# A minibinder for a Corynebacterium tRNA adenosine deaminase-associated protein

The binder covers an acidic surface of the tRNA adenosine deaminase-associated protein from Corynebacterium. This surface consists mostly of loops, with some helix and strand, and exposed tyrosines lie among its aspartates and glutamates.

Target sequence: MSTDSFDNGSSDGGDLTFAVSAIRADGQWHLRELPTRATESLPALIAELRASRAEGPVVGLLCVEDDWSVVLRPVPSGVRILLSDATAALDYDIASEVLDTLDIDAPSEEEADTSDDPWPEGDFDLLEDLGASEQIMSIIFYDDDLYGAEQVLRVADELGFADELADLVGVELEF

Starting binder, 78 residues: SDFNLSDEEIKEILEEAYYADLPRKEFLQFAHQLHFKLKKERFKYFGDKDSPEFQRLKRQIKLVKKFRRKFLREHRRQ

The two are predicted to dock like this:
């Protein structure tokens, strides 16, 4: 890796946190980066996803510190959610809120420290009708080589907007 | 010439970096580079995922991720 470029900005890649709304309209996806509060509060994130009042599908993508992620889909009766890593609930209020919504107990610190496997929780088929099958979502979230932005970018690729997401949040695709 | 460290050697490297009071950027860069090197090395054994080499590298990648998570928890920006 090269460090030749002088960093007059602030980006360092290791702190990549974002929340994005993707709305399907007119055969295309329209992306919007959400306010910082949406990365910290599940009610705030859901409120932002619903604020568009879109008639078509809305998908939420959350990446926290390039470490773990959440995929969300608002529906009339609530929200369908897939959390990449249940152990995030030990350290992040928004992940704990996701597990509460799913009615799932958070792992203990001891369980988290001894686990060798990825620990996603939630609805793997939440995007099935949009072209990201439950099987593909399982491949992405059980792949122990992927975390953080890599996870949501692969979801975006299955839905057809990976380039747009990468541009919006300032990362490069590596696949 | 291959990246052929034992599990104990990788753990020692990670522990030394974790307890060295590195600036946040330096530790994350170190962890990223190590993760990338291990992934590249594991890819050489993609055709035989049951091999001892593939399984060792898989464990070592997991260990890097655990230390990165622990570091991030202890060193949140807020």
């Amino acid at each position: 890796m090269s460090t030749d470029s002088f960093d007059n900005g602030s980006s360092d890649g290791g702190d990549l946190t974002f929340a994005v709304s993707a709305i399907r309209a007119d055969g295309q996806w329209h992306l919007r980066e959400l306010p910082t509060r949406a990365t910290e509060s599940l009610p705030a994130l859901i409120a932002e996803l619903r604020a568009s009042r879109a008639e078509g599908p809305v998908v939420g993508l959350l990446c926290v510190e390039d470490d773990w992620s959440v995929v969300l889909r608002p529906v009339p009766s609530g929200v369908r959610i897939l959390l990449s890593d249940a152990t995030a609930a030990l350290d992040y209020d928004i992940a704990s809120e996701v597990l509460d919504t799913l009615d799932i107990d958070a792992p203990s610190e001891e369980e988290a420290d001894t686990s060798d496997d990825p620990w996603p929780e939630g609805d793997f088929d939440l995007l099935e009708d949009l072209g990201a099958s439950e099987q593909i979502m399982s491949i992405i979230f059980y792949d122990d080589d992927l975390y953080g932005a890599e996870q949501v970018l692969r979801v975006a690729d299955e839905l057809g907007f990976a380039d747009e997401l990468a541009d919006l949040v300032g990362v490069e695709l590596e696949f | 010439s291959d990246f052929n460290l034992s599990d104990e050697e990788i753990k020692e490297i990670l522990e030394e970096a974790y307890y060295a009071d590195l600036p946040r950027k330096e530790f994350l860069q170190f962890a990223h580079q190590l993760h990338f090197k291990l992934k590249k090395e594991r890819f050489k054994y993609f055709g035989d995922k049951d091999s001892p080499e593939f399984q060792r590298l898989k464990r070592q990648i997991k260990l890097v991720k655990k230390f990165r998570r622990k570091f991030l928890r202890e060193h949140r920006r807020q």

All structures and binding effects here are computed, and none of these binders has been made or assayed.

The binder meets the target through helix 2, helix 3 and the loop that follows. Each candidate makes replacements in the binder and is compared with the baseline, the best design up to that point.

## R to K at position 69

This helix 3 replacement is predicted to be neutral. Lysine keeps the arginine's salt bridges to target D67 and D85, but loses a hydrogen bond to target T87 as the pose shifts. Positive charge seems to matter more here than arginine's extra hydrogen-bond donors. The baseline stays.

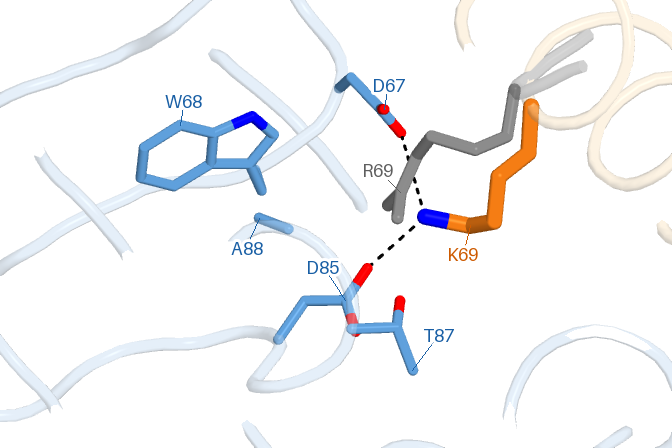
R to K at position 69, with the old side chain gray, the new one orange, and target residues including D67, D85 and T87 blue. Throughout, dashed lines are the polar contacts of just the one model drawn; the text counts only contacts that most of the models share.

## H to K at position 32 and R to K at position 69

The pair outperforms the baseline in silico and is carried forward. On helix 2, H32 has no lasting contact, whereas K32 forms a salt bridge with target D66 and rests against target Y147. K69 behaves as before. The pose shifts, adding contacts that include a salt bridge from binder K62 to target D117.

Since K69 alone is neutral, the gain probably comes from K32, whose long chain suits an aromatic neighbor and ends in a charge complementary to aspartate.

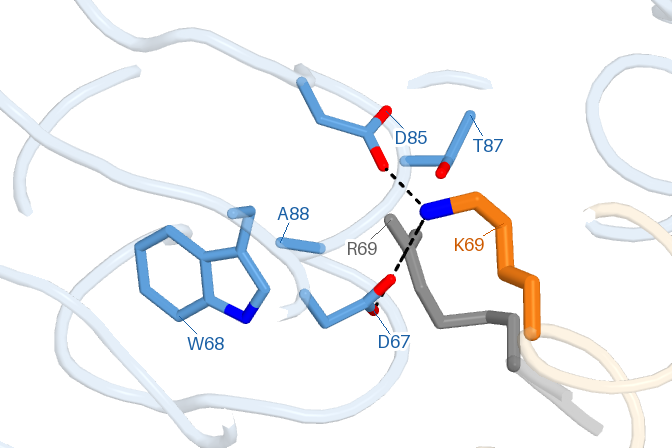
R to K at position 69, near target D67, D85 and T87.

## R to Q at position 73

Predicted affinity falls, and the replacement is dropped. R73 on helix 3 lies against target D91 and forms salt bridges with it and target D113. With glutamine, the binder has no reliable placement, plausibly because a neutral amide is a poorer partner for these carboxylates.

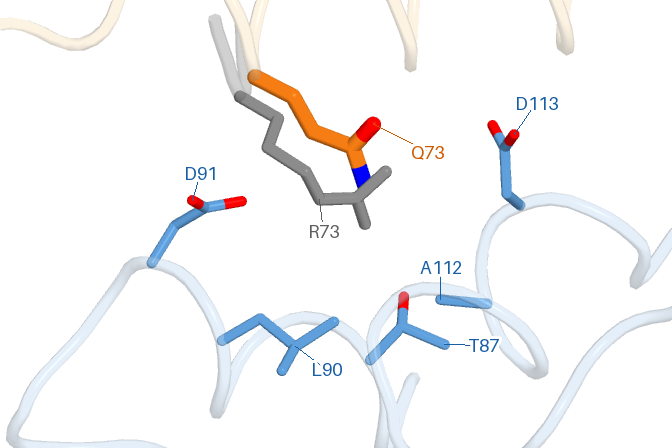
R to Q at position 73, near target D91 and D113.

## R to F at position 76

The result is a large predicted loss, so R76 stays. This loop arginine donates a hydrogen bond to the backbone of target D91 and leans on target D91 and Y92. Phenylalanine could in principle sit against a tyrosine, but it offers neither a donor nor a charge, which may explain why no dependable pose emerges.

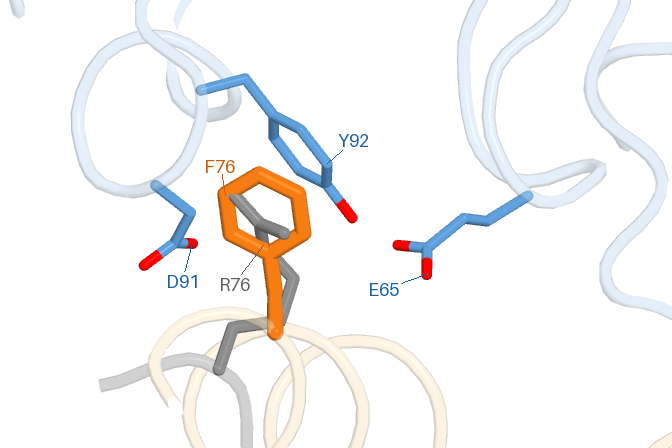
R to F at position 76, laid onto the baseline pose near target D91 and Y92.

## R to Q at position 24 and I to L at position 61

Predicted affinity holds level, and neither replacement is kept. Glutamine on helix 2 gives up the salt bridges of R24 to target D15 and E65. On helix 3, leucine only grazes target D145, as isoleucine does. The R24 bridges appear dispensable, although the second replacement or small rearrangements elsewhere could mask a cost.

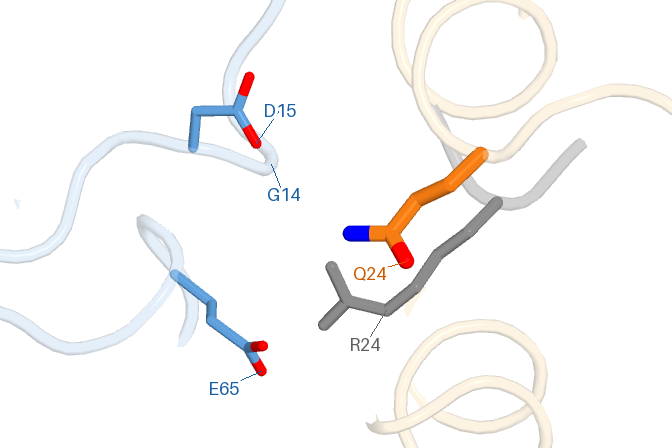
R to Q at position 24, near target D15 and E65.

## H to V at position 35 and K to L at position 62

This candidate underperforms badly in silico and is discarded. In the baseline, H35 on helix 2 nestles against target D145 and Y147 and hydrogen-bonds to the tyrosine. K62 on helix 3 forms salt bridges with target D117 and D144. Aliphatic side chains can supply neither polar interaction, and the pose becomes uncertain. Either replacement could be responsible.

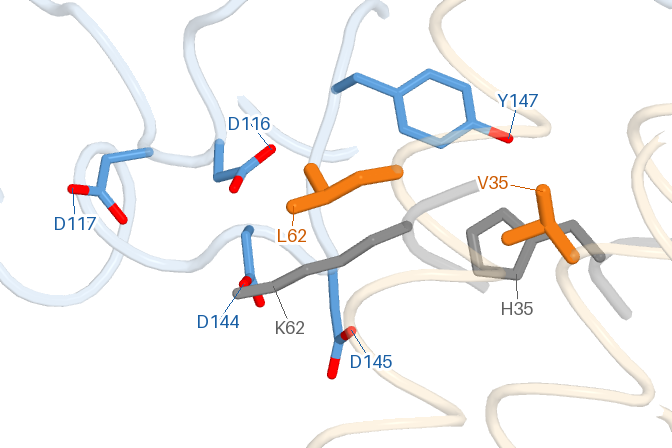
H to V at position 35 and K to L at position 62, near target D117, D144, D145 and Y147.

## L to F at position 72 and R to N at position 73

Together these helix 3 replacements are predicted to be strongly deleterious, and the baseline stands. L72 rests on target D67, beside the R73 salt bridges. The candidate has no convincing pose. Asparagine removes the charge, as glutamine did, and the larger ring at 72 may add crowding.

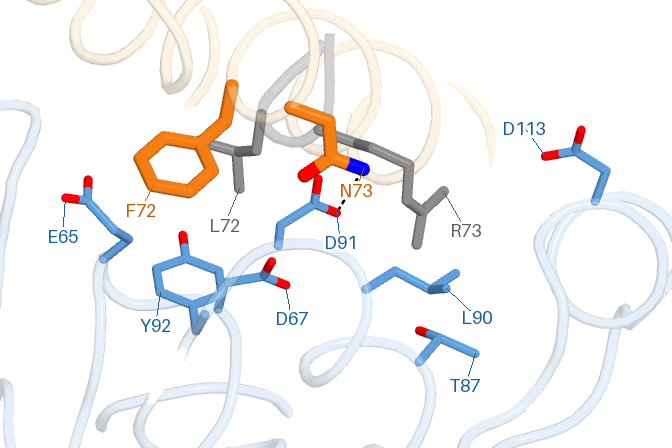
L to F at position 72 and R to N at position 73, near target D67, D91 and D113.

## H to K at position 35 and F to K at position 36

These helix 2 lysines bring a predicted loss and are not retained. K35 still touches target Y147, but lacks the histidine's hydrogen bond to it and the contact with target D145. K36 loses the phenylalanine's packing against target F6. The salt bridges from binder K32 to target D66 and binder K62 to target D117 also disappear. Even on an acidic surface, extra charge apparently cannot stand in for fit.

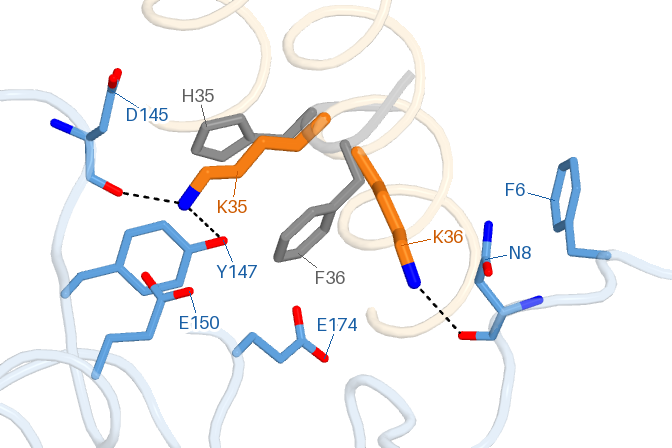
H to K at position 35 and F to K at position 36, near target F6, D145 and Y147.

## F to L at position 46 and R to K at position 73

Predicted affinity rises, and this candidate becomes the baseline. Position 46, in a loop, has no persistent target contact with either side chain. K73 stays against target D91 without the arginine's salt bridges, while binder L72 picks up a contact with target E65. Unlike glutamine and asparagine, lysine preserves the charge, but the contacts do not explain the gain and neither replacement can be credited alone.

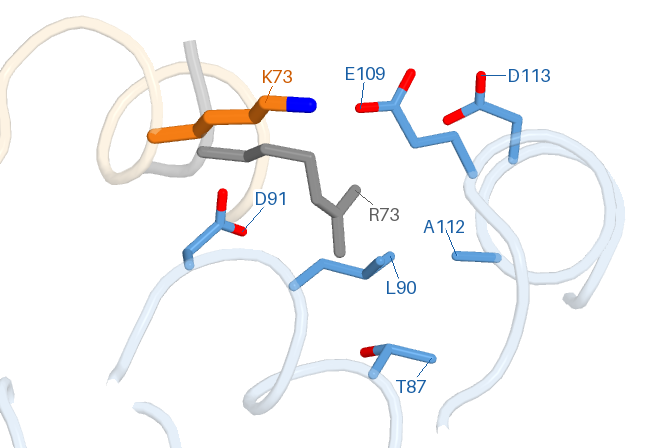
R to K at position 73, near target D91 and D113.

## K to Q at position 32 and K to L at position 66

A large predicted loss rules out this pair. K32 pairs with target D66, while K66 on helix 3 forms a salt bridge with target D116 and a hydrogen bond to the backbone of target D113. Without these lysines the binder finds no settled pose, consistent with a need for positive charge at one or both sites.

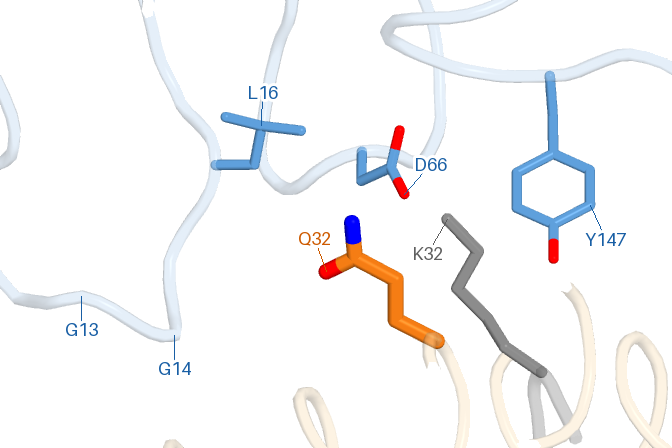
K to Q at position 32, near target D66 and Y147.

## L to M at position 28 and L to Y at position 72

The candidate underperforms by a wide margin in silico, so both leucines remain. L28 on helix 2 sits against target G14 and D15, and L72 against target E65 and D67. The new complex cannot be modelled with confidence. Longer or bulkier side chains may fit these spots poorly, though their effects are not separated.

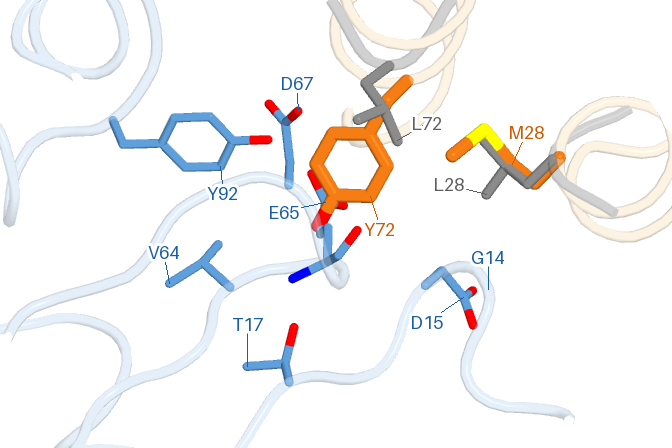
L to M at position 28 and L to Y at position 72, laid onto the baseline pose near target G14, D15, E65 and D67.

## Q to K at position 29

The replacement is predicted to be neutral and is not adopted. Q29 on helix 2 only brushes target S10, S11 and D12, and lysine makes no stable contact. A charge without a steady partner seems to add little.

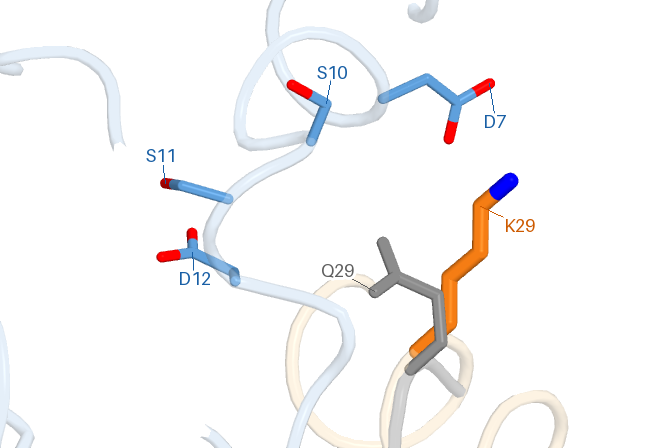
Q to K at position 29, near target S10, S11 and D12.

## K to E at position 66 and Q to R at position 78

Predicted affinity falls steeply, leaving the baseline unchanged. E66 loses the lysine's contacts with target D113 and D116. At the binder's end, R78 just reaches target Y92, where glutamine had no regular contact. The pose shifts, and binder K69 loses its salt bridge to target D67. Repulsion between E66 and the aspartates is the likely cause, though it is not tested alone.

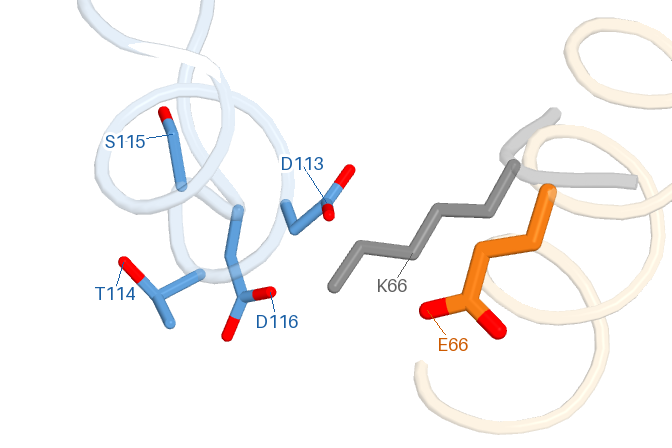
K to E at position 66, near target D113 and D116.

## K to R at position 39 and L to E at position 72

This combination is predicted to be highly deleterious and is set aside. K39 on helix 2 lies along target D145, and arginine keeps its charge. Glutamate at 72, however, would put an acid beside target E65 and D67. That looks the likelier problem, but no trustworthy pose is available to check it.

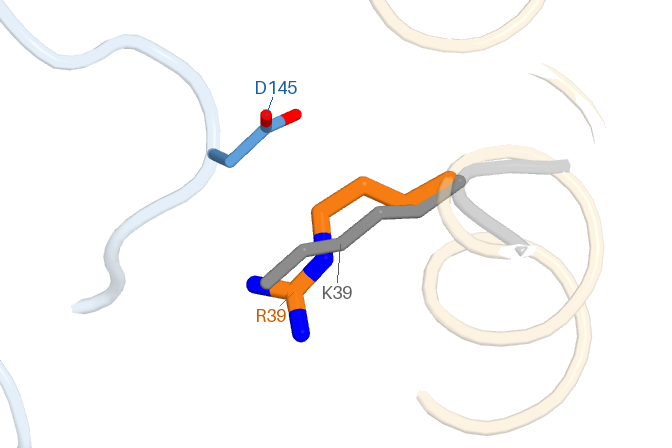
K to R at position 39, laid onto the baseline pose near target D145.

## K to R at position 25 and H to Y at position 35

These helix 2 replacements give a large predicted loss and go no further. K25 only skims target D12 and D15, whereas H35 fits against target D145 and Y147 and hydrogen-bonds to both. The candidate's placement is unresolved. Tyrosine may be too long to reproduce the histidine's geometry, although R25 could also contribute.

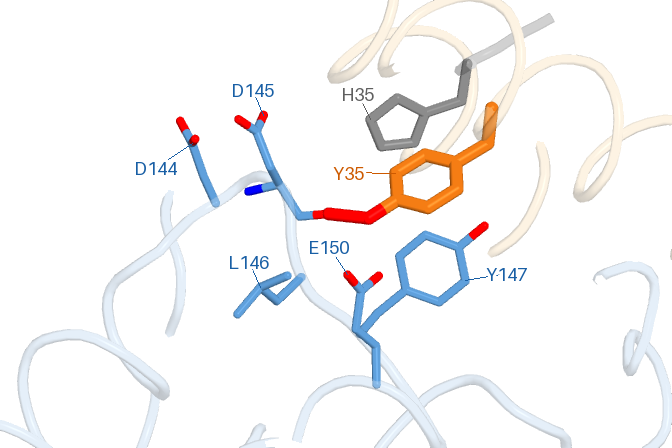
H to Y at position 35, near target D145 and Y147.

## I to A at position 61

Alanine gives a large predicted gain and is kept. I61 makes only glancing contact with target D145, and A61 has no sustained contact. Nearby, binder K65 gains a hydrogen bond to the backbone of target L146 and packs against target Y147, while binder K66 gains one to the backbone of target S115. Some contacts go, including a salt bridge from binder R68 to target D67.

Removing bulk may let helix 3 seat better, which would fit the lack of predicted gain in the candidate carrying the similarly sized leucine.

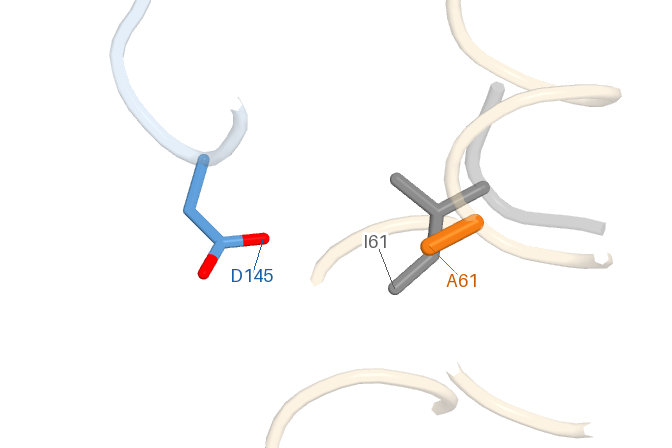
I to A at position 61, near target D145.

## The resulting design

The best design overall is this last candidate: SDFNLSDEEIKEILEEAYYADLPRKEFLQFAKQLHFKLKKERFKYLGDKDSPEFQRLKRQAKLVKKFRKKFLKEHRRQ

It carries K32, L46, A61, K69 and K73, far outperforms the starting binder in silico, and has a confidently predicted interface.

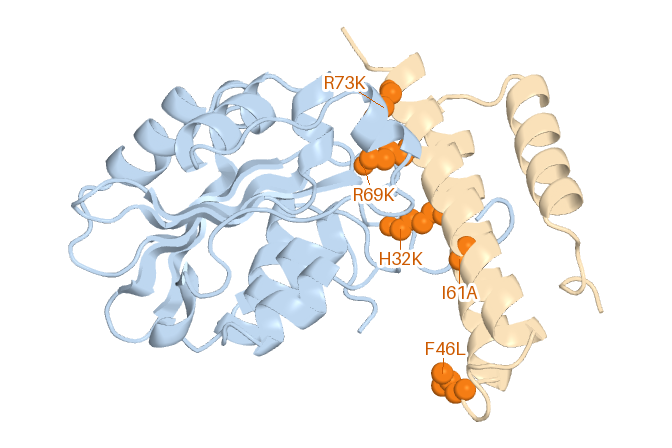
The final complex, with the target pale blue, the binder pale orange, and side chains that differ from the start as orange spheres.

## What this target wants from a binder

The predictions favor positive side chains placed beside specific carboxylates. In the final model, binder K32 pairs with target D66, K62 with target D117 and D144, K69 with target D67 and D85, and K73 with target D91. Binder K65, K66 and R76 donate hydrogen bonds to the target backbone. Either lysine or arginine appears to serve at 69 and 73, while charge at 24 and 29 seems less important.

Shape also counts. The models favor histidine at 35 against target D145 and Y147, phenylalanine at 36, leucines at 28 and 72, and a small side chain at 61, although only the last of these is tested alone.

They disfavor acids at 66 and 72, aromatic rings at 72 and 76, and removing the charge at 32, 62, 66 or 73. Apart from positions 73 and 76, these cautions rest on paired replacements.